User: The target is a PilZ domain-containing protein from Bacillota, possibly just one domain of it, and the binder is a nanobody.

Target sequence: MTEYKQKRHDFRSDSSYLFLFRKLGEGQATEAHEWHRSSTLNLSAGGAAIFAGNEKLAPGDFIEFQLVIPGGPVFGIAQVVRILDSGGPSDAVGISLVSVAPRDRDRIARIVLADGLENRHGKHKKHRTE

Starting nanobody: EVQLVESGGGLVQAGGSLGLSCSASGLDLSENANGWYRQAPGKQREFVARIFANGTINYADTVKGRFTISRDNAKNTVYLQMNSLKPEDTAVYYCSSLTVYLRSYWGQGTLVTVSS

Structure prediction before any mutation:
């Protein structure tokens, strides 16, 4: 098996990003337009952890999403891959981004990398302005 | 103009096989979630199979093991191979495509009739 240098692409940002989602329904033309507002707990080019809010999400479920990052929203579809224990009334879930435009996946990867580099070096420097 | 055109429907005996195809124009299927749904007379439309941009595939339990969805990006076409057909598979089969901007497109449907 190939050694996985691909793990470098699993960098995650712990910055919180606005995340809107709704379950991907059967016969989508008849689904209600109810976007649920949430945020990311972490983010990578291929996945995220998000708060489920009052939604009952289970592994295998598919959701439509809007992820708000610098440069404008990223639209796509994700699959819930695991439930994360939040200890509270709102569970968190891990998701895999199963449909995202390649340009937008690149945008996510760049933001995640930039956040990772900032966290390593900027942690000891007091963030001045900005 | 976006068009999804299904073909391959027809009459087939129980236990037989049939291949459906869905060709798209005005829309690049490679980045979309592409799927098949079906509607039998007097019933609600139901999900059959879906293939996502990253290659993840999802089947309804009622067709798992018998149906195979695939995509040929070079031909901008999605396929549904249906094997071991049963009379309860009789339905109008619809191709669908959900864009990364969450807009849905639907074909006109193709009738599949499975006789006993």
């Amino acid at each position: 098996m190939t050694e996985y240098k691909q793990k470098r692409h699993d960098f995650r940002s712990d910055s919180s990003y606005l995340f809107l989602f709704r379950k991907l329904g059967e016969g989508q033309a008849t689904e209600a337009h109810e976007w649920h507002r949430s945020s990311t707990l972490n983010l990578s080019a291929g996945g995220a952890a998000i708060f489920a809010g009052n939604e009952k999400l289970a592994p295998g479920d598919f959701i439509e999403f809007q992820l708000v990052i610098p440069g404008g929203p990223v639209f796509g579809i994700a699959q819930v891959v695991r439930i994360l224990d939040s200890g509270g009334p709102s569970d968190a879930v891990g998701i895999s981004l199963v449909s995202v435009a390649p340009r937008d996946r690149d945008r996510i990867a760049r933001i995640v990398l930039a956040d990772g580099l900032e966290n390593r070096h900027g942690k000891h420097k007091k963030h001045r302005t900005e | 103009e976006v068009q999804l055109v299904e073909s391959g429907g027809g009459l087939v005996q129980a236990g037989g096989s049939l291949g459906l195809s869905c060709s798209a124009s005005g829309l690049d299927l490679s980045e979309n979630a592409n799927g098949w749904y079906r509607q039998a007379p007097g019933k609600q439309r139901e999900f059959v199979a879906r293939i996502f941009a990253n290659g993840t595939i999802n089947y309804a339990d009622t067709v798992k093991g018998r149906f195979t969805i695939s995509r040929d990006n070079a031909k901008n076409t999605v396929y549904l191979q249906m094997n071991s057909l049963k009379p309860e598979d009789t339905a109008v089969y619809y191709c669908s495509s959900l864009t990364v901007y969450l807009r849905s497109y639907w074909g006109q449907g193709t009738l599949v009739t499975v006789s006993s």

Where is the site?

Advisor: It covers target strands carrying Phe62, Glu64, Phe75, Ile77, Val98 and Ser99, the loop around Leu24 and Glu26, and Pro102 in a helix. Numbering runs sequentially along each chain, without an antibody scheme. All structures and outcomes here are computed, not measured, so real binding may differ.

Each round edits the template, meaning the best design so far.

User: What does F52M do in CDR2?

Advisor: It is predicted to bind far more weakly. The binder's Phe52 lies against the target's Leu24, Phe62, Ile77 and Val98, whereas the methionine variant has no reliable placement. A flexible chain probably covers this hydrophobic patch less well than a broad ring. The starting design remains the template.

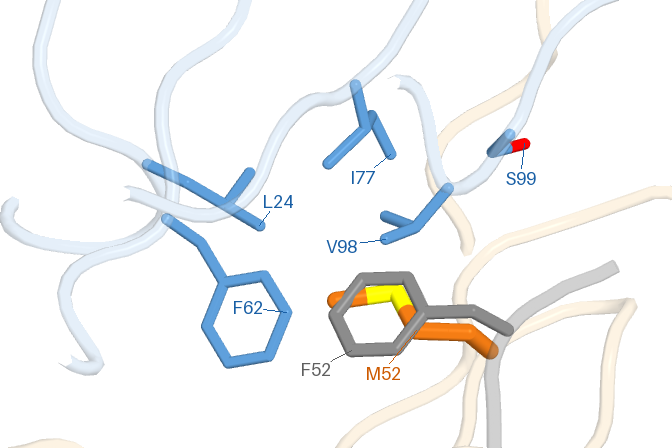
F52M beside the target's Leu24, Phe62, Ile77 and Val98, with the old side chain gray, the new one orange and target residues blue. Here and below, any dashes link polar atoms that lie close in one sampled model; a bond that most other predictions lack is treated as absent in the text.

User: What about E31Y+L102G, in CDR1 and CDR3?

Advisor: This pair is predicted to bind more tightly and becomes the template. The binder's Glu31 touches only the target's Pro102, while tyrosine also reaches Ala101, a nonpolar surface suited to a ring. Glycine gives up the binder's Leu102 packing against the target's Trp35, Glu64 and Phe75.

Elsewhere, the binder's Ala53 gains a backbone hydrogen bond to the target's Val98, and its Thr56 and Leu98 gain packing, though its Val100 loses a contact. Neither edit can be credited alone.

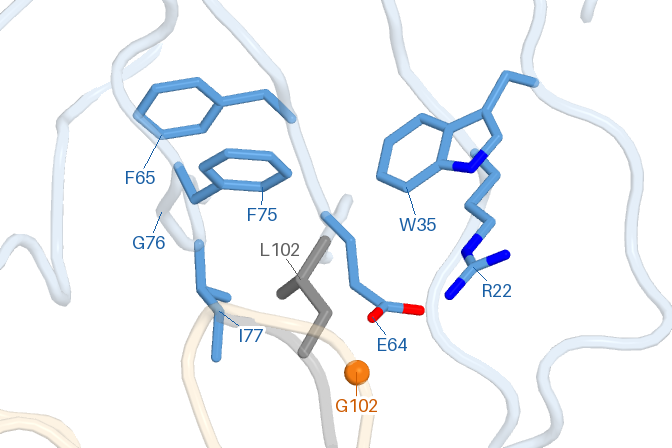
L102G near the target's Trp35, Glu64 and Phe75.

User: And A33P+A53Y, in CDR1 and CDR2?

Advisor: Predicted binding is much weaker, so the template stays. The binder's Ala33 only grazes the target's Ile77 and Ser99, while its Ala53 hydrogen-bonds through the backbone to the target's Val98 and Ser99. The variant cannot be placed with confidence. Proline might distort CDR1, or tyrosine might crowd the strand pairing.

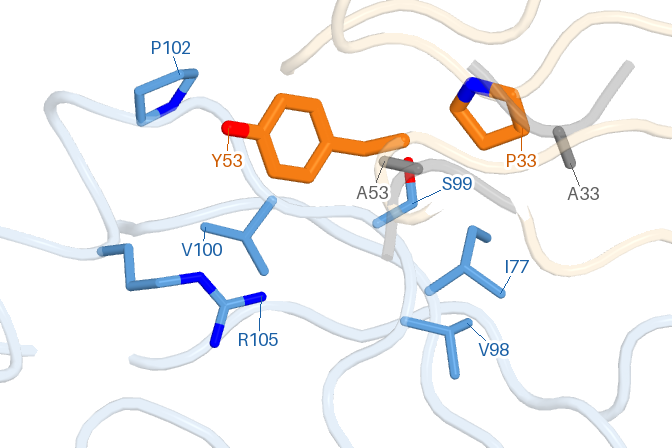
A33P+A53Y near the target's Ile77, Val98 and Ser99.

User: How does F52M+G102L fare?

Advisor: It is expected to bind far more weakly, and both edits are dropped. The binder loses its Phe52 ring and regains leucine where Gly102 hardly meets the target, and no dependable complex emerges. Leu102 is tolerated in the starting design, while F52M alone has a similarly large effect, making methionine the likelier cause.

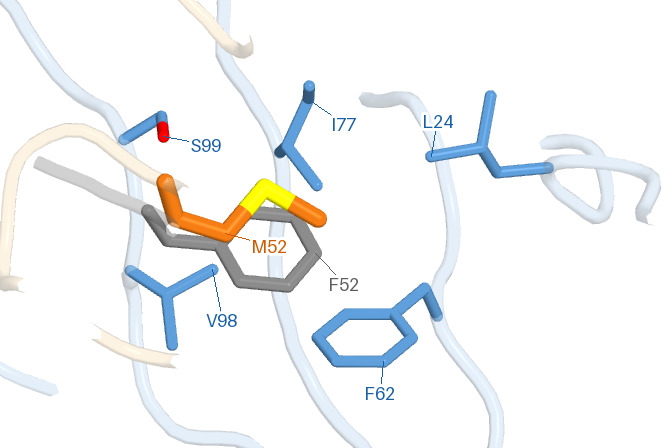
F52M among the target's Leu24, Phe62, Ile77 and Val98.

User: What happens with R50W+N54D, both in CDR2?

Advisor: Much weaker binding is predicted, leaving the template unchanged. The binder's Arg50 rests on the target's Leu24, and its Asn54 pairs backbones with the target's Val98. How the variant would sit is uncertain. The pair removes a positive charge and adds a negative one, which may suit a site containing Glu26 poorly, though tryptophan's bulk could also matter.

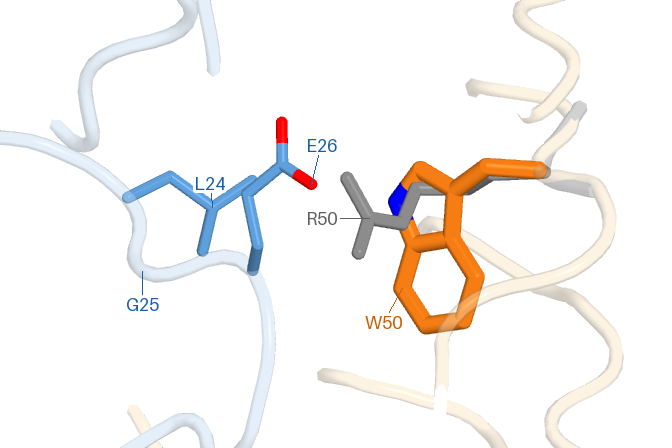
R50W overlaid on the template's pose, near the target's Leu24, Gly25 and Glu26.

User: What does S104G do in CDR3?

Advisor: The variant is predicted to bind more weakly and is set aside. Neither serine nor glycine keeps steady contact with the target. However, the binder's Thr56 loses the target's Val98, and its Leu98 loses the target's Ile77. The effect seems indirect, perhaps through a change in CDR3's shape.

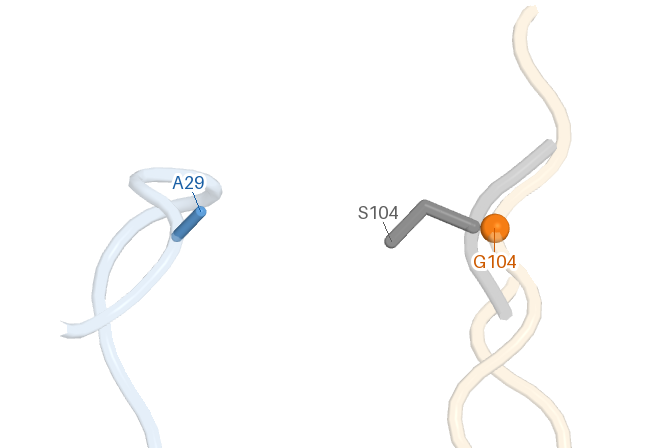
S104G with the target's Ala29.

User: And A33L+S104D, in CDR1 and CDR3?

Advisor: This is predicted to bind far more weakly, so neither edit is kept. The binder's Ala33 just brushes the target, its Ser104 makes no lasting contact, and the variant has no trustworthy placement. The contacts do not explain so large a loss or show which edit causes it.

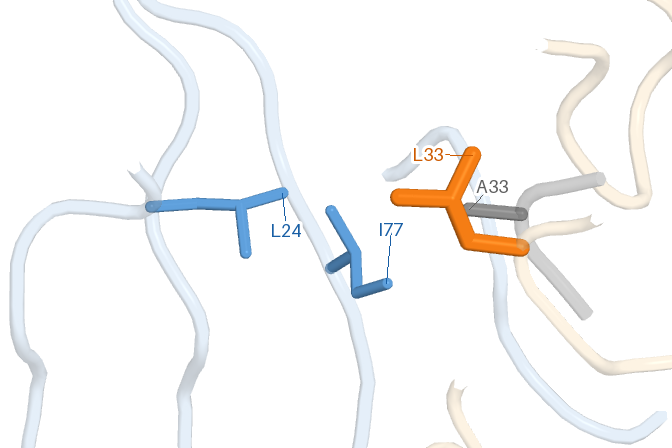
A33L near the target's Leu24 and Ile77.

User: What about Y31L+V100F, in the same two loops?

Advisor: Expected binding weakens sharply, and the template stands. The binder's Tyr31 covers the target's Ala101 and Pro102, and its Val100 fits against the target's Phe75, Gly76 and Ser99. The variant finds no convincing fit. Phenylalanine may be too large so close to the strand, or leucine may replace the tyrosine ring poorly.

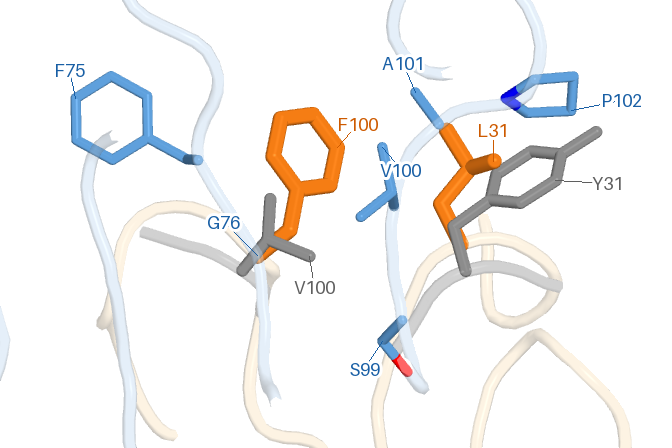
Y31L+V100F near the target's Phe75, Gly76, Ser99, Ala101 and Pro102.

User: How does A33I fare in CDR1?

Advisor: Predicted binding is about the same, so alanine stays. Isoleucine packs against the target's Ile77, which alanine only skims, but the binder's Leu98 loses both Leu24 and Ile77 on the target. One hydrophobic contact appears to come at the expense of others.

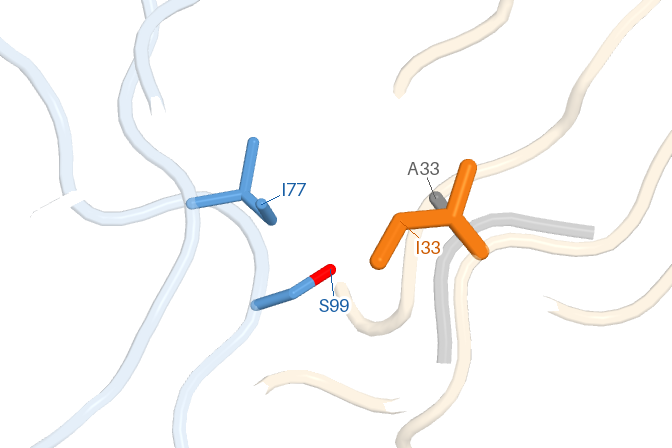
A33I beside the target's Ile77 and Ser99.

User: What does L98D do in CDR3?

Advisor: It is predicted to bind much more weakly and is discarded. The binder's Leu98 touches the target's Leu24 and Ile77, while aspartate holds no steady contact. A short, charged side chain offers little to those hydrophobic residues, and the target's nearby Glu64 may repel it.

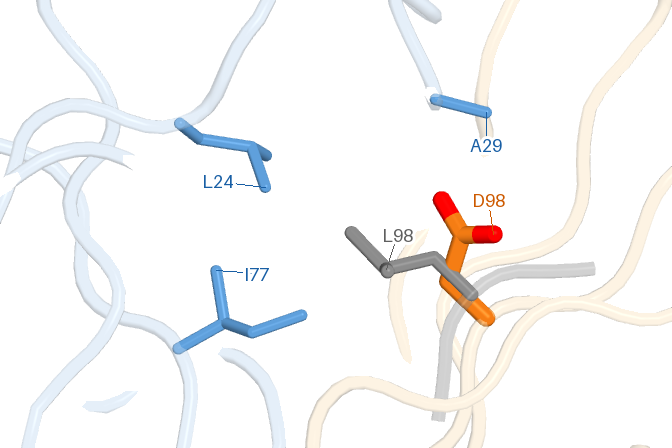
L98D near the target's Leu24 and Ile77.

User: And N58Q, in CDR2?

Advisor: Tighter binding is predicted, making this the new template. Both asparagine and glutamine lie against the target's Phe62, and the binder's framework Tyr37 loses its contact with the target's Gly27. The longer side chain may settle more comfortably, but the contacts give no clear reason for the gain.

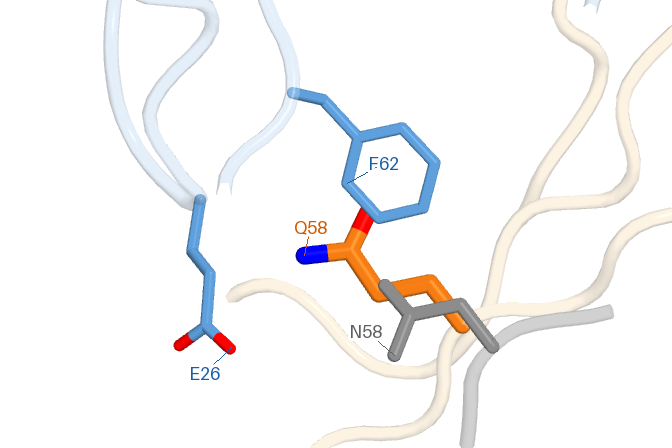
N58Q beside the target's Glu26 and Phe62.

User: What happens with L98F in CDR3?

Advisor: The variant is expected to bind more weakly, so leucine stays. In this template, the binder's Leu98 packs only against the target's Leu24, and phenylalanine adds the target's Glu64 and Ile77. Extra contact need not help: the ring may crowd Glu64 without offering its charge a partner.

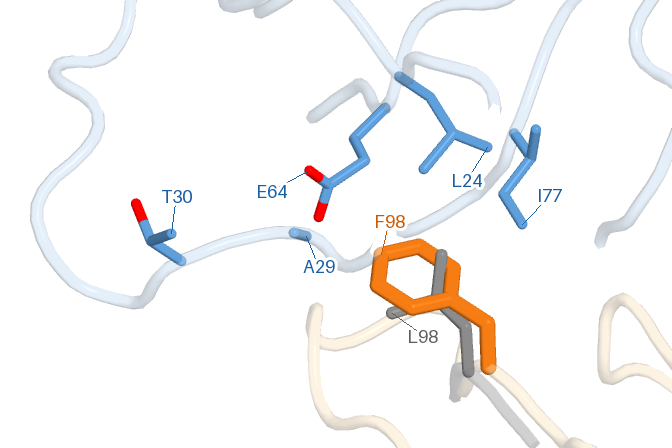
L98F among the target's Leu24, Glu64 and Ile77.

User: What about F52L in CDR2?

Advisor: It is predicted to bind far more weakly and is not kept. The binder's Phe52 spans the target's Leu24, Phe62, Ile77 and Val98, while the leucine variant has no reliable position. Together with methionine, this suggests that hydrophobicity is not enough, and that the ring's size and flat shape matter.

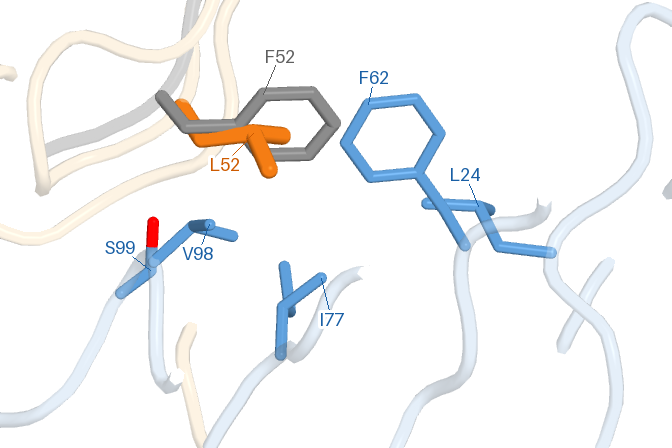
F52L overlaid on the template's pose, near the target's Leu24, Phe62, Ile77 and Val98.

User: How does A53G+L98R fare, in CDR2 and CDR3?

Advisor: The pair is predicted to bind more tightly and becomes the template. The binder's Arg98 keeps leucine's contact with the target's Leu24 and adds a salt bridge to Glu64, despite the like charge of the target's Arg22 nearby. The binder's Gly53 gives up alanine's packing on the target's Ser99 but retains both backbone hydrogen bonds.

The binder also gains hydrogen bonds from Tyr31 to the target's Ser99 and from Gln58 to the target's Glu26, while its Phe52 loses Leu24. Arginine's nonpolar stem and charged tip plausibly suit this mixed surface, but its share cannot be separated from glycine's.

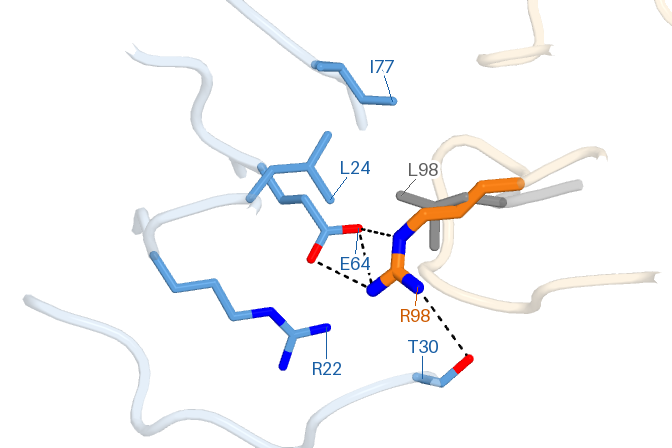
L98R among the target's Arg22, Leu24 and Glu64.

User: And Y31T+S104P, in CDR1 and CDR3?

Advisor: Predicted binding is weaker, so the template holds. The binder's Thr31 keeps the backbone hydrogen bond to the target's Ser99 and still touches Pro102, but loses tyrosine's reach to the target's Val100 and Ala101. Proline, like serine, makes no steady contact.

The binder's Phe52 regains the target's Leu24, and its Arg98 no longer sits close to the target's Arg22. Reduced coverage at binder position 31 may outweigh both changes, or proline may reshape CDR3.

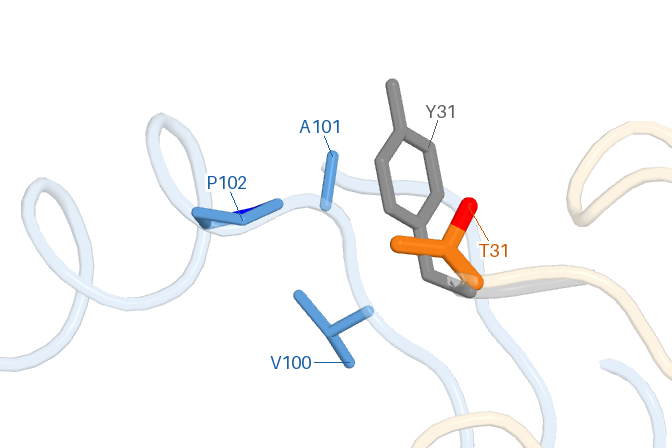
Y31T beside the target's Val100, Ala101 and Pro102.

User: What does G53E+N54T do in CDR2?

Advisor: It is expected to bind more weakly, and neither edit is carried forward. Both binder positions keep their backbone hydrogen bonds, and threonine touches the target's Val98 as asparagine does. Glutamate adds packing on the target's Ser99 and a salt bridge to its Arg105.

The binder's Phe52 regains the target's Leu24, but its Tyr31 loses the hydrogen bond to Ser99. An exposed salt bridge may not repay that loss, although either edit could be responsible.

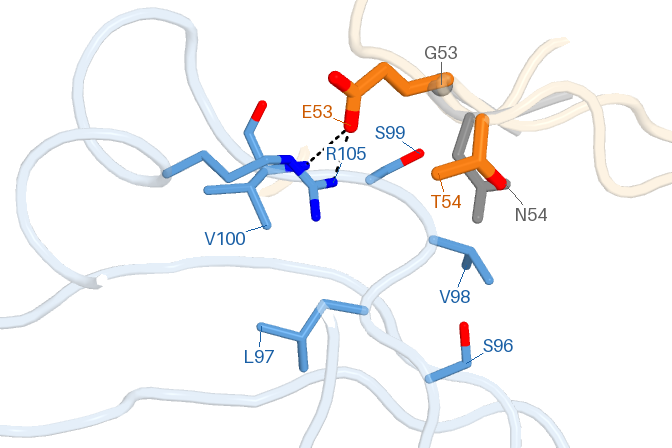
G53E+N54T beside the target's Val98, Ser99 and Arg105.

User: Which design is best overall?

Advisor: The template carrying E31Y+A53G+N58Q+L98R+L102G is predicted to bind far more tightly than the starting design, with a confidently modelled interface.

Final sequence: EVQLVESGGGLVQAGGSLGLSCSASGLDLSYNANGWYRQAPGKQREFVARIFGNGTIQYADTVKGRFTISRDNAKNTVYLQMNSLKPEDTAVYYCSSRTVYGRSYWGQGTLVTVSS

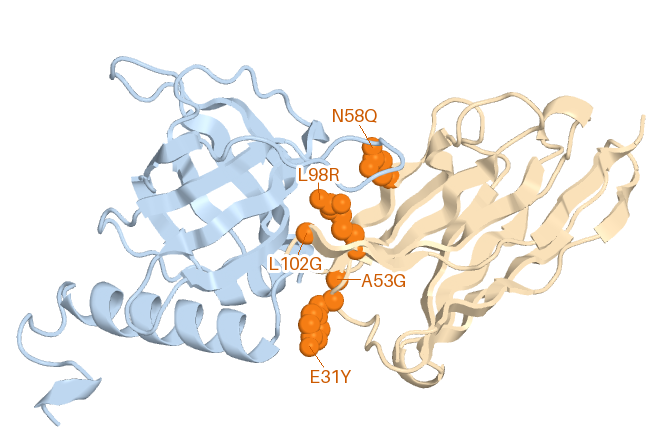
The whole final complex, with the target pale blue, the binder pale orange and side chains that differ from the start as orange spheres.

User: What does this target want from a binder?

Advisor: The predictions favor an aromatic ring at binder position 52, against the target's Phe62, Ile77 and Val98. Beside it, the backbones of binder residues 53 and 54 pair with the target's Val98, with glycine and asparagine in the best design. They also favor the binder's Gln58 by the target's Phe62 and Glu26.

In combination with other edits, they favor tyrosine at binder position 31 over the target's Ala101 and Pro102, arginine at 98 between the target's Leu24 and Glu64, and glycine at 102. The binder's Val100 and Tyr101 cover the target's Phe75.

On the binder, they disfavor methionine or leucine at 52, aspartate or phenylalanine at 98, and glycine at 104. Isoleucine at 33 brings no predicted gain. Bulky residues at 50, 53 and 100 deserve caution, though each appears only alongside another edit.